# Antibody mutations at a basic surface of a TF-B3 domain

Arginine and lysine side chains are long, flexible and charged, and a binder that covers them must compensate for the water they lose. This site on a TF-B3 domain-containing protein from Corchorus presented several of them to an antibody Fv.

Target sequence: MALCSKIIEHDDTGRYLTINQIYTEPFPSAAASGKLRVEDNNGIVWILSYRVKSGGTRVFSGDWPRFVQNYKVKAGNTIVIGMNGTGSTDHKIEVM

Starting Fv: VH: QVQLVQSGSELKKPGASVKVSCKASGYTFTEHDINWVRQAPGQGLEWMGWIDTGYGITTYAQGFTGRFVFSLDTSVSTAYLQISSLKAEDTAVYYCARPGDDDDDDDDFIDVMDVWGQGTTVTVSS VL: DIQMTQSPSTLSASVGDRVTITCRASQSIEIWVAWYQQKPGKAPKLLIYKASTLQSGVPSRFSGSGSGTEFTLTISSLQPDDFATYYCQQGYDSFYTFGQGTKLEIK

Predicted starting complex, target first:
């Protein structure tokens, strides 16, 4: 149940991630900004700060740089954020 | 007009609890996080964590994951810091603070503290 | 956690002097540094964010620069109102940290 995805660009490997392709609205919520708790495949929970820009782009920050460093995320990797059916949070994050 | 007004100074004995309030006005309370910052006497600033005012999601800095609890009452636009099992080392000024207003068209998400409460002095002594 | 180290810890200067305070991060934080001024008994006041962007209402004698791990706050011509303690803060990740502070005193 993917809610958004992105093929990572170089500019995404720093402080924040920008995503334009949203499969299901509202996402991350009806609010224009807030926090999003995502669980990875190792059960680690990351708290991403988000903002929905006026053009519909979602910008994620918060724990994002720590996630990038922990998994050595690089341009060309794919990030998927989706519904978490069995985990401790409503959402999950995967690197492919 | 954007303002954070904190509750008054507290004098407590070790082992007691304290609840510091931070009342917001002049803006939509649920649109900005509230950060808590500690400053012990003669010391620098120490970030304690933040609470998301929309959904109540919290992050606590290392060292503040036990006796320190952030909470909200959105009906009165107020954030709270509760400290339990008070120790002498908890003697400090406690500030609440929020980020500045960002432009919707700006890609810049700066986690800075633009608006500060006046501070609440908590003194813990026997 | 990202460590922020300021230098000097104390700086003595005269009105009219140009002063520079530095802040070093333990890893690259790109440009995500802010600077604060604090006077005794008062809350901190935001001066600069994004390394070099002046907050509204802050006098133009204040400026910031740097990227990566090294950052500076400069006051081009020191005024009496500028004697205070200054802090840098990283906002690169979700766990903010402050520098230890630099006290700017009258010489």
């Amino acid at each position: 149940m993917a809610l958004c995805s992105k093929i990572i660009e170089h500019d995404d490997t720093g402080r924040y991630l920008t995503i334009n392709q949203i499969y299901t609205e509202p996402f991350p919520s009806a609010a224009a900004s807030g926090k999003l708790r995502v669980e990875d495949n190792n059960g680690i929970v990351w708290i991403l700060s988000y903002r929905v820009k006026s053009g519909g782009t979602r910008v994620f920050s918060g724990d994002w740089p720590r996630f990038v460093q922990n998994y050595k995320v690089k341009a060309g990797n794919t990030i998927v954020i989706g519904m978490n059916g069995t985990g401790s949070t409503d959402h999950k994050i995967e690197v492919m | 007009q954007v303002q954070l007004v904190q509750s008054g100074s507290e004098l407590k004995k070790p082992g007691a609890s304290v609840k510091v309030s931070c009342k917001a006005s002049g803006y939509t309370f649920t649109e900005h996080d509230i950060n808590w910052v500690r400053q012990a006497p003669g010391q620098g600033l120490e970030w304690m964590g933040w609470i998301d005012t929309g959904y109540g999601i919290t992050t606590y800095a290392q060292g503040f994951t036990g006796r320190f609890v952030f909470s909200l009452d959105t009906s009165v636009s107020t954030a709270y810091l509760q400290i339990s099992s008070l120790k002498a080392e908890d003697t400090a000024v406690y500030y609440c603070a929020r980020p500045g207003d960002d432009d919707d068209d700006d890609d810049d998400f700066i986690d800075v503290m633009d608006v500060w409460g006046q501070g609440t002095t908590v003194t813990v002594s026997s | 956690d990202i460590q922020m180290t300021q230098s000097p810890s104390t700086l003595s200067a005269s009105v009219g002097d140009r002063v520079t305070i530095t802040c070093r991060a333990s890893q690259s934080i790109e440009i995500w540094v802010a600077w604060y001024q604090q006077k005794p008994g008062k809350a901190p006041k935001l001066l600069i964010y994004k390394a070099s962007t002046l907050q509204s209402g802050v006098p133009s004698r204040f400026s910031g620069s740097g990227s990566g791990t090294e950052f500076t706050l400069t006051i081009s011509s020191l005024q009496p109102d500028d004697f205070a303690t200054y802090y840098c803060q990283q906002g690169y990740d979700s766990f903010y940290t402050f520098g230890q502070g630099t006290k700017l005193e009258i010489k």

All structures and binding outcomes were computed, and none was measured. Numbering is sequential along each chain, and residues without a heavy-chain or light-chain label belong to the target.

## The Arg15 loop and its neighbours

Design 1 combined heavy-chain D108E and D111W in CDR-H3. The first aspartate had no steady contact, and the second formed a salt bridge with Arg15. The pair was a predicted gain for binding and became the running best. The glutamate only grazed Tyr16, and the tryptophan Arg15. Elsewhere, heavy-chain Asp52 gained a salt bridge to Lys35, and backbone hydrogen bonds formed to Arg51 and Arg15, while an Arg51 salt bridge, a Ser29 hydrogen bond and some Lys35 packing disappeared. Any benefit may therefore have been indirect.

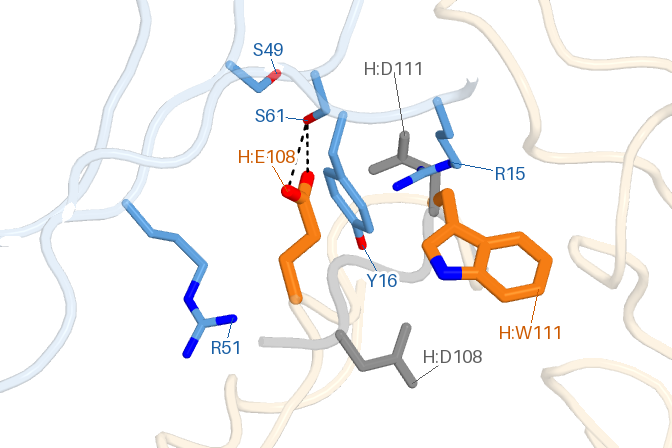
Heavy-chain D108E and D111W near Arg15, Tyr16 and Arg51, with old side chains gray, new ones orange and target residues blue. Only one of the repeated predictions is pictured each time, with dashes for its possible hydrogen bonds; the text follows the consensus of the predictions, so the two can differ.

Design 2 paired heavy-chain D106P with light-chain Y92L. The aspartate made a backbone hydrogen bond to Arg51; the tyrosine made one to Arg15 and lay against Gly14, Arg15 and Pro65. By the model's reckoning, this variant bound far more weakly than the running best. No reliable pose emerged. Proline may have distorted CDR-H3, or leucine may have covered too little of the target loop.

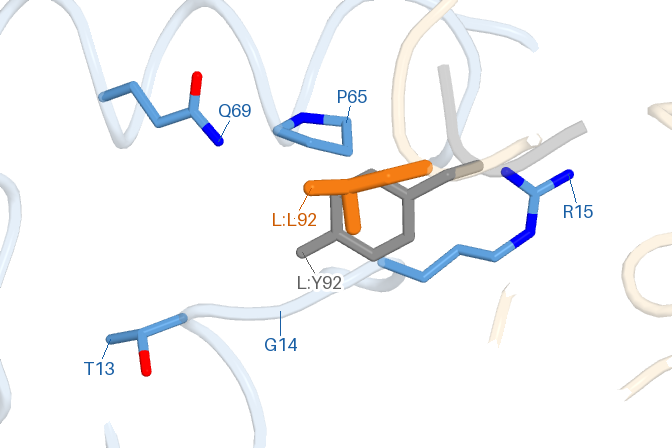
Light-chain Y92L beside Gly14, Arg15 and Pro65.

Design 3 made heavy-chain D107G, where the aspartate brushed Tyr16 and Arg51, and light-chain Y92E, replacing the ring on the Arg15 loop. Were these adopted, the target would be expected to be held far more weakly. The complex could not be placed with confidence. An extra charge near Arg15 was possibly a poor substitute for aromatic packing, although glycine could also have loosened CDR-H3.

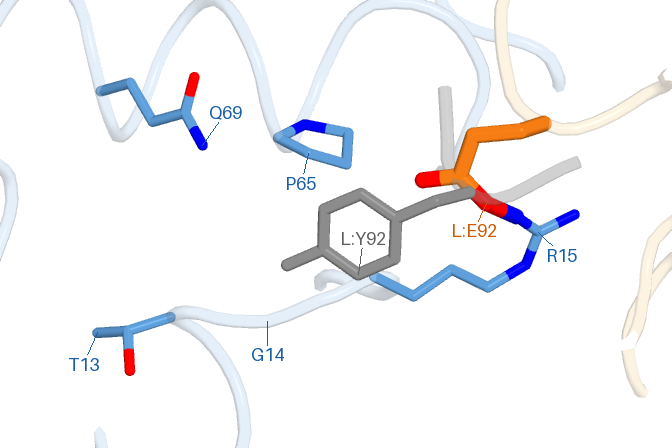
Light-chain Y92E beside Gly14, Arg15 and Pro65.

## CDR-L3 and the Arg66 helix

Design 4 combined heavy-chain D102E with light-chain D93E and S94T. The original residues, respectively, grazed Arg51, lay on Pro65 while pairing with Arg66, and hydrogen-bonded to Gly62 and Asp63. The set was a large predicted loss for binding. No dependable structure resulted, suggesting that even one added carbon mattered at one or more of these positions.

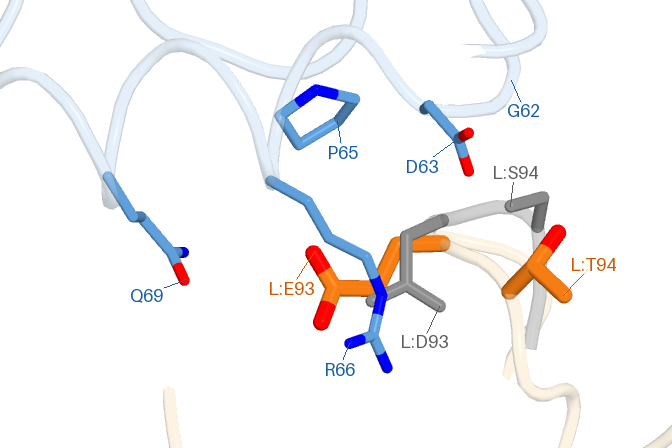
Light-chain S94T and D93E, overlaid on the earlier pose near Gly62, Asp63 and Arg66.

Design 5 introduced heavy-chain T58I, at a residue just reaching Ile47, and light-chain F95H, at a ring resting on Arg66. The model rated this variant a stronger binder than the running best, and both mutations were carried forward. Isoleucine still skimmed Ile47 and histidine still rested on Arg66, so the contacts did not explain the gain.

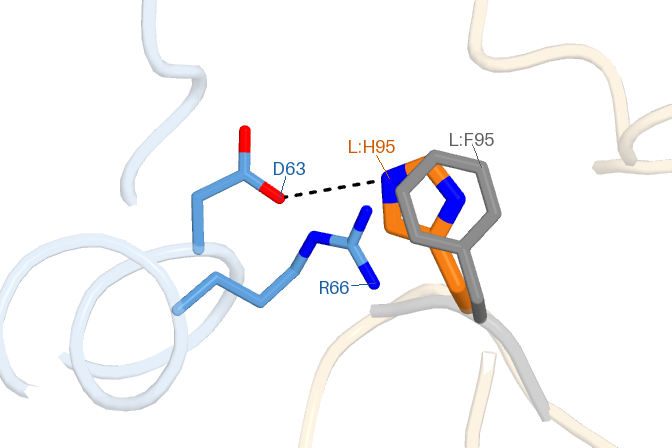
Light-chain F95H beside Asp63 and Arg66.

Design 6 made light-chain G91A and H95L, where glycine formed a backbone hydrogen bond to Arg15 and histidine met Arg66. With these adopted, the predicted hold on the target would be far weaker. Both contacts survived, and heavy-chain Trp111 reached Gly62. However, light-chain Asp1 and Asp93 lost their Arg66 salt bridges, and light-chain Ser94 lost its backbone bond to Gly62. The added methyl or the missing ring may have shifted CDR-L3.

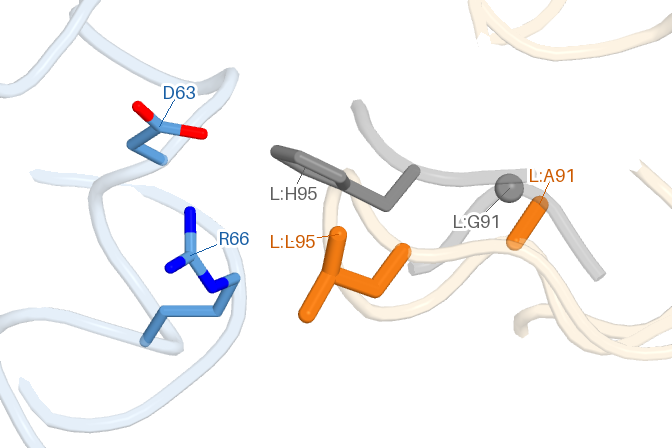
Light-chain H95L and G91A with Asp63 and Arg66.

## The Lys35 and Arg51 strands

Design 7 combined heavy-chain Y55Q with light-chain V33L and H95F. The tyrosine and valine had no steady contacts, and the histidine lay on Arg66. The combination was a computed gain for binding and became the running best. Glutamine packed against Lys35 and hydrogen-bonded to its backbone, leucine made no steady contact, and the restored phenylalanine covered Arg66. An amide suits exposed strand backbone, which plausibly helped, although its contribution was not isolated.

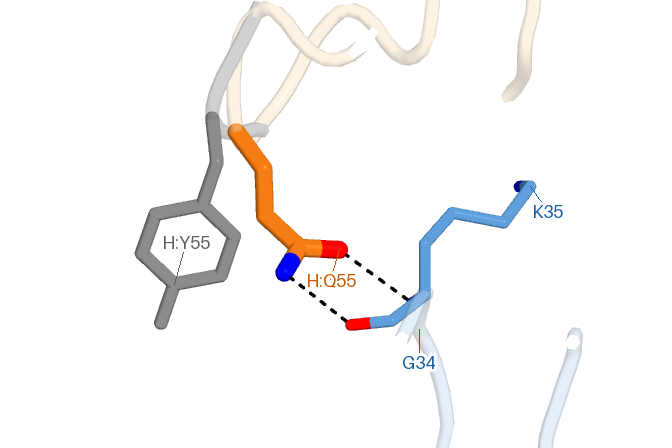
Heavy-chain Y55Q beside Gly34 and Lys35.

Design 8 introduced heavy-chain D52I, D107L and E108L. These acids, respectively, paired with Lys35, grazed Arg51, and paired with Arg15 while hydrogen-bonding to Ser61. As modelled, the variant was a far weaker binder than the running best. Its pose was uncertain, probably because hydrocarbon side chains could not compensate the target's positive charges.

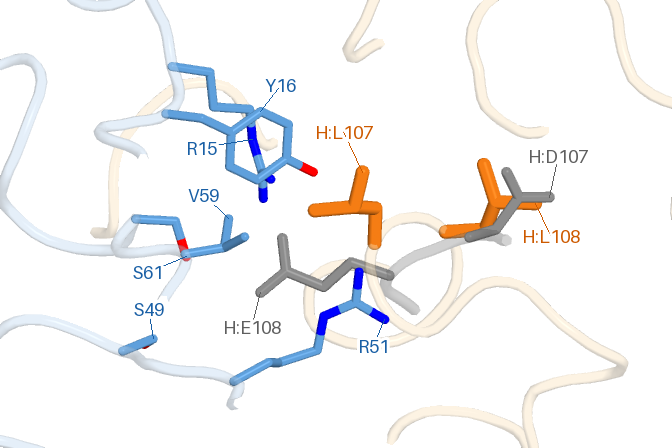
Heavy-chain D107L and E108L, overlaid on the earlier pose near Arg15, Arg51 and Ser61.

Design 9 made heavy-chain D33S and D104R, at a salt bridge to Lys35 and a backbone hydrogen bond to Arg51. Adopting them was predicted to loosen the hold on the target greatly. No convincing complex formed. Removing two acids and adding a cation presumably worked against this basic surface.

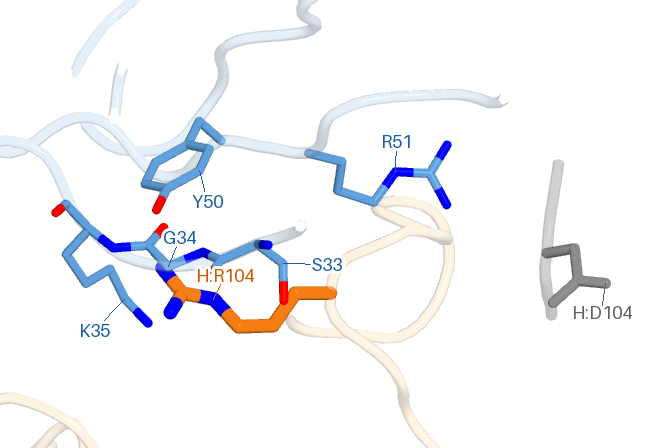
Heavy-chain D104R, overlaid on the earlier pose near Lys35 and Arg51.

## Around Gly62 and Asp63

Design 10 carried light-chain S94L and F95I. The serine fitted against Gly62 and hydrogen-bonded to it and Asp63, while the phenylalanine covered Arg66. The pair amounted to a large modelled loss for binding, with no trustworthy pose. Leucine lacks a hydroxyl and isoleucine a flat face for arginine, and either could have been responsible.

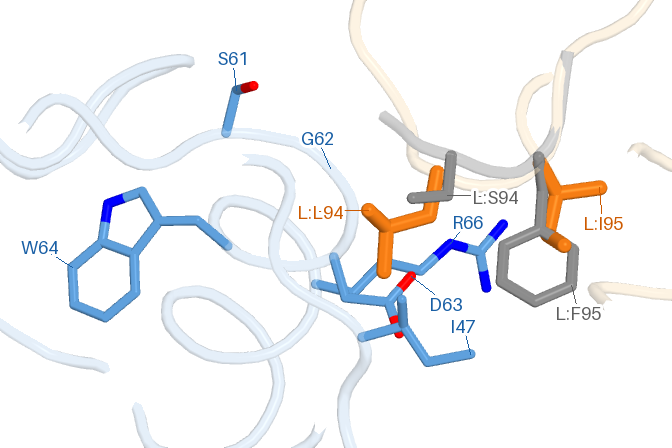
Light-chain S94L and F95I, overlaid on the earlier pose near Gly62, Asp63 and Arg66.

Design 11 joined heavy-chain W111K, where tryptophan grazed Arg15, to light-chain D93S, where aspartate touched Pro65 and paired with Arg66. The model judged it a much weaker binder than the running best. Its placement was unresolved. Likely causes were the deleted salt bridge and repulsion between the lysine and Arg15.

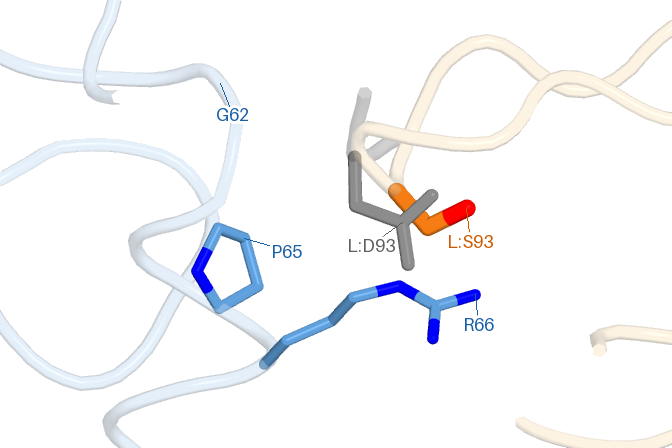
Light-chain D93S, overlaid on the earlier pose near Pro65 and Arg66.

Design 12 made heavy-chain I57L and light-chain F95L. The isoleucine lay across Lys35, Arg37 and Ile47, and the phenylalanine on Arg66. Were both adopted, the computed grip on the target would be far weaker. The antibody docked differently, with the heavy-chain leucine on Ile44 and Trp46 and the light-chain leucine on Gln69. Hydrophobicity without the original shapes was apparently insufficient.

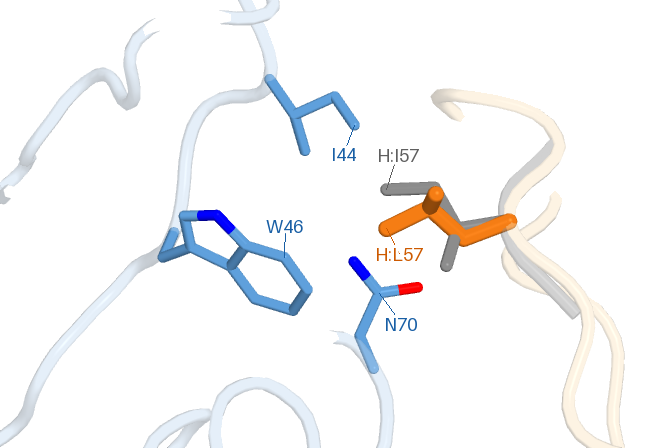
Heavy-chain I57L near Ile44, Trp46 and Asn70, with the old binder overlaid on the new pose.

Design 13 introduced light-chain E30Q and S94W, where glutamate skimmed Gly14 and Arg15 and serine bonded to Gly62 and Asp63. The prediction was a large loss for binding. In a different pose, glutamine met Arg66, while tryptophan contacted Tyr16, Ser49, Tyr50, Arg51, Val59 and Ser61. The indole probably could not fit the serine's site, and its extensive new contacts did not appear to compensate.

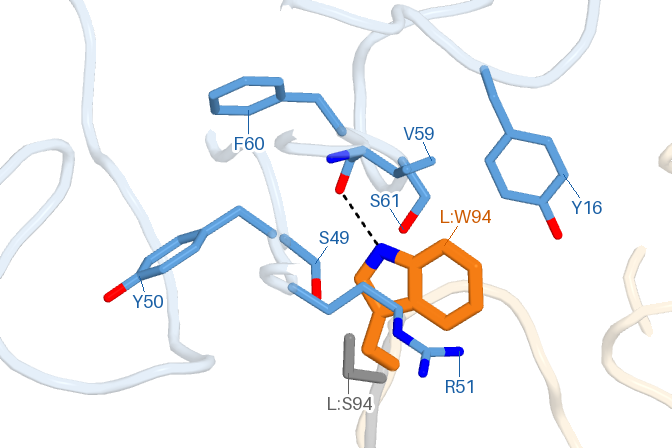
Light-chain S94W near Tyr16, Ser49, Arg51 and Val59, with the old binder overlaid on the new pose.

## CDR-H2 and Lys35

Design 14 combined heavy-chain D52G, I57Q and D104E. The original residues supplied, respectively, a Lys35 salt bridge, packing across Lys35, Arg37 and Ile47, and a backbone bond to Arg51. By the model's estimate, the variant bound far more weakly than the running best. No pose was secure, perhaps because Lys35 lost both a countercharge and nonpolar cover.

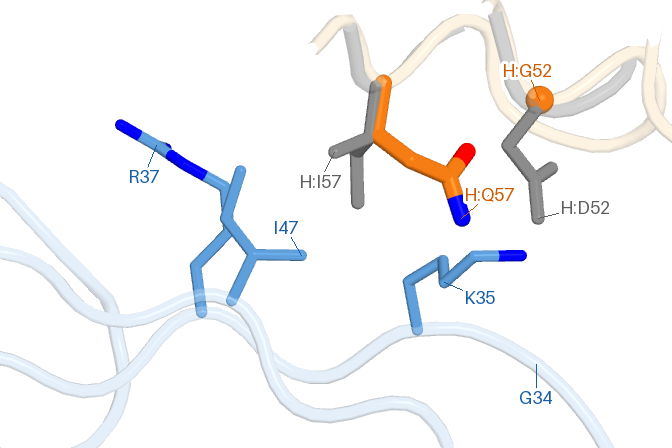
Heavy-chain I57Q and D52G, overlaid on the earlier pose near Lys35, Arg37 and Ile47.

Design 15 made heavy-chain Q55N and I110V with light-chain G91S. Glutamine bonded to the Lys35 backbone, isoleucine brushed Lys35 and Ser49, and glycine's backbone bonded to Arg15. With these mutations, the target was expected to be held far more loosely. The geometry remained undetermined. Asparagine may have been too short, or serine may have crowded CDR-L3.

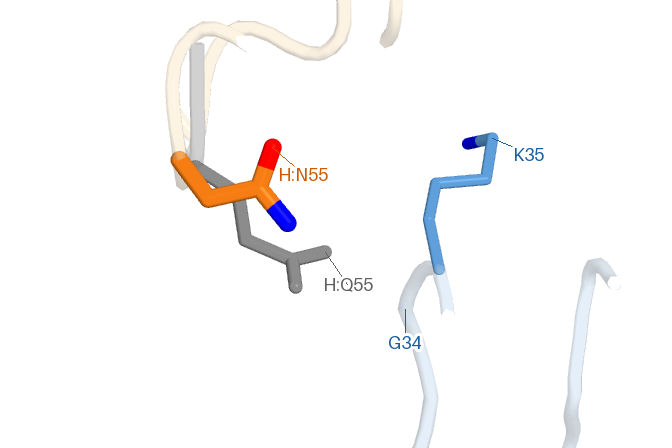
Heavy-chain Q55N, overlaid on the earlier pose near Gly34 and Lys35.

Design 16 used only heavy-chain Q55N and light-chain G91S, at the same bonds to Lys35 and Arg15. This too was a large predicted loss, without a reliable pose. Heavy-chain I110V was thus unnecessary for the loss, although the other two mutations remained unseparated.

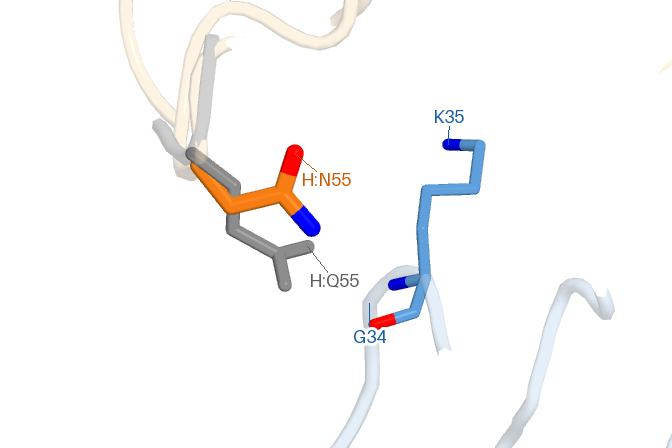
Heavy-chain Q55N of design 16, overlaid on the earlier pose near Gly34 and Lys35.

## The whole interface

Design 7 was best overall, with far stronger predicted binding than the start. It retained heavy-chain Y55Q, T58I, D108E and D111W, and light-chain V33L.

Final Fv: VH: QVQLVQSGSELKKPGASVKVSCKASGYTFTEHDINWVRQAPGQGLEWMGWIDTGQGIITYAQGFTGRFVFSLDTSVSTAYLQISSLKAEDTAVYYCARPGDDDDDDDEFIWVMDVWGQGTTVTVSS VL: DIQMTQSPSTLSASVGDRVTITCRASQSIEIWLAWYQQKPGKAPKLLIYKASTLQSGVPSRFSGSGSGTEFTLTISSLQPDDFATYYCQQGYDSFYTFGQGTKLEIK

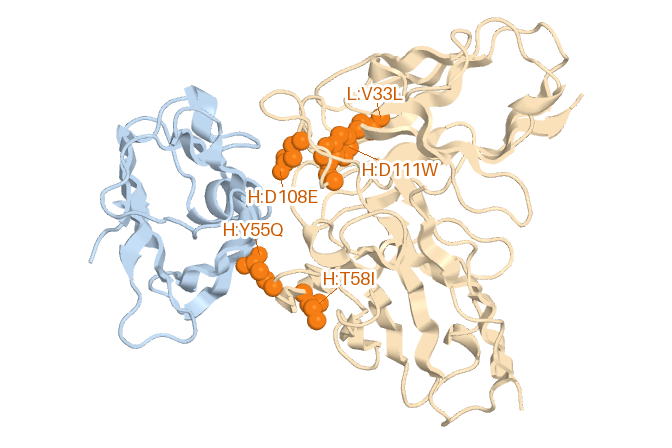
The final complex, with the target pale blue, the binder pale orange and side chains differing from the start as orange spheres.

Because mutations came in groups, individual preferences were inferences. The predictions favored surrounding the target's cations with both acids and shaped packing. At Lys35, this meant heavy-chain Asp33 and Asp52 for charge, heavy-chain Trp50 and Ile57 for cover, and the long amide of heavy-chain Gln55. Arg15 was served by heavy-chain Glu108 and the rings of light-chain Trp32 and Tyr92. Arg66 was served by light-chain Asp1 and Asp93, with phenylalanine or histidine at light-chain position 95.

The predictions also favored keeping light-chain Gly91 and Ser94 small, with the serine hydroxyl available to Asp63. They disfavored added bulk at those positions, nonaromatic replacements for the CDR-L3 rings, removal of salt-bridging acids and new positive charge in CDR-H3.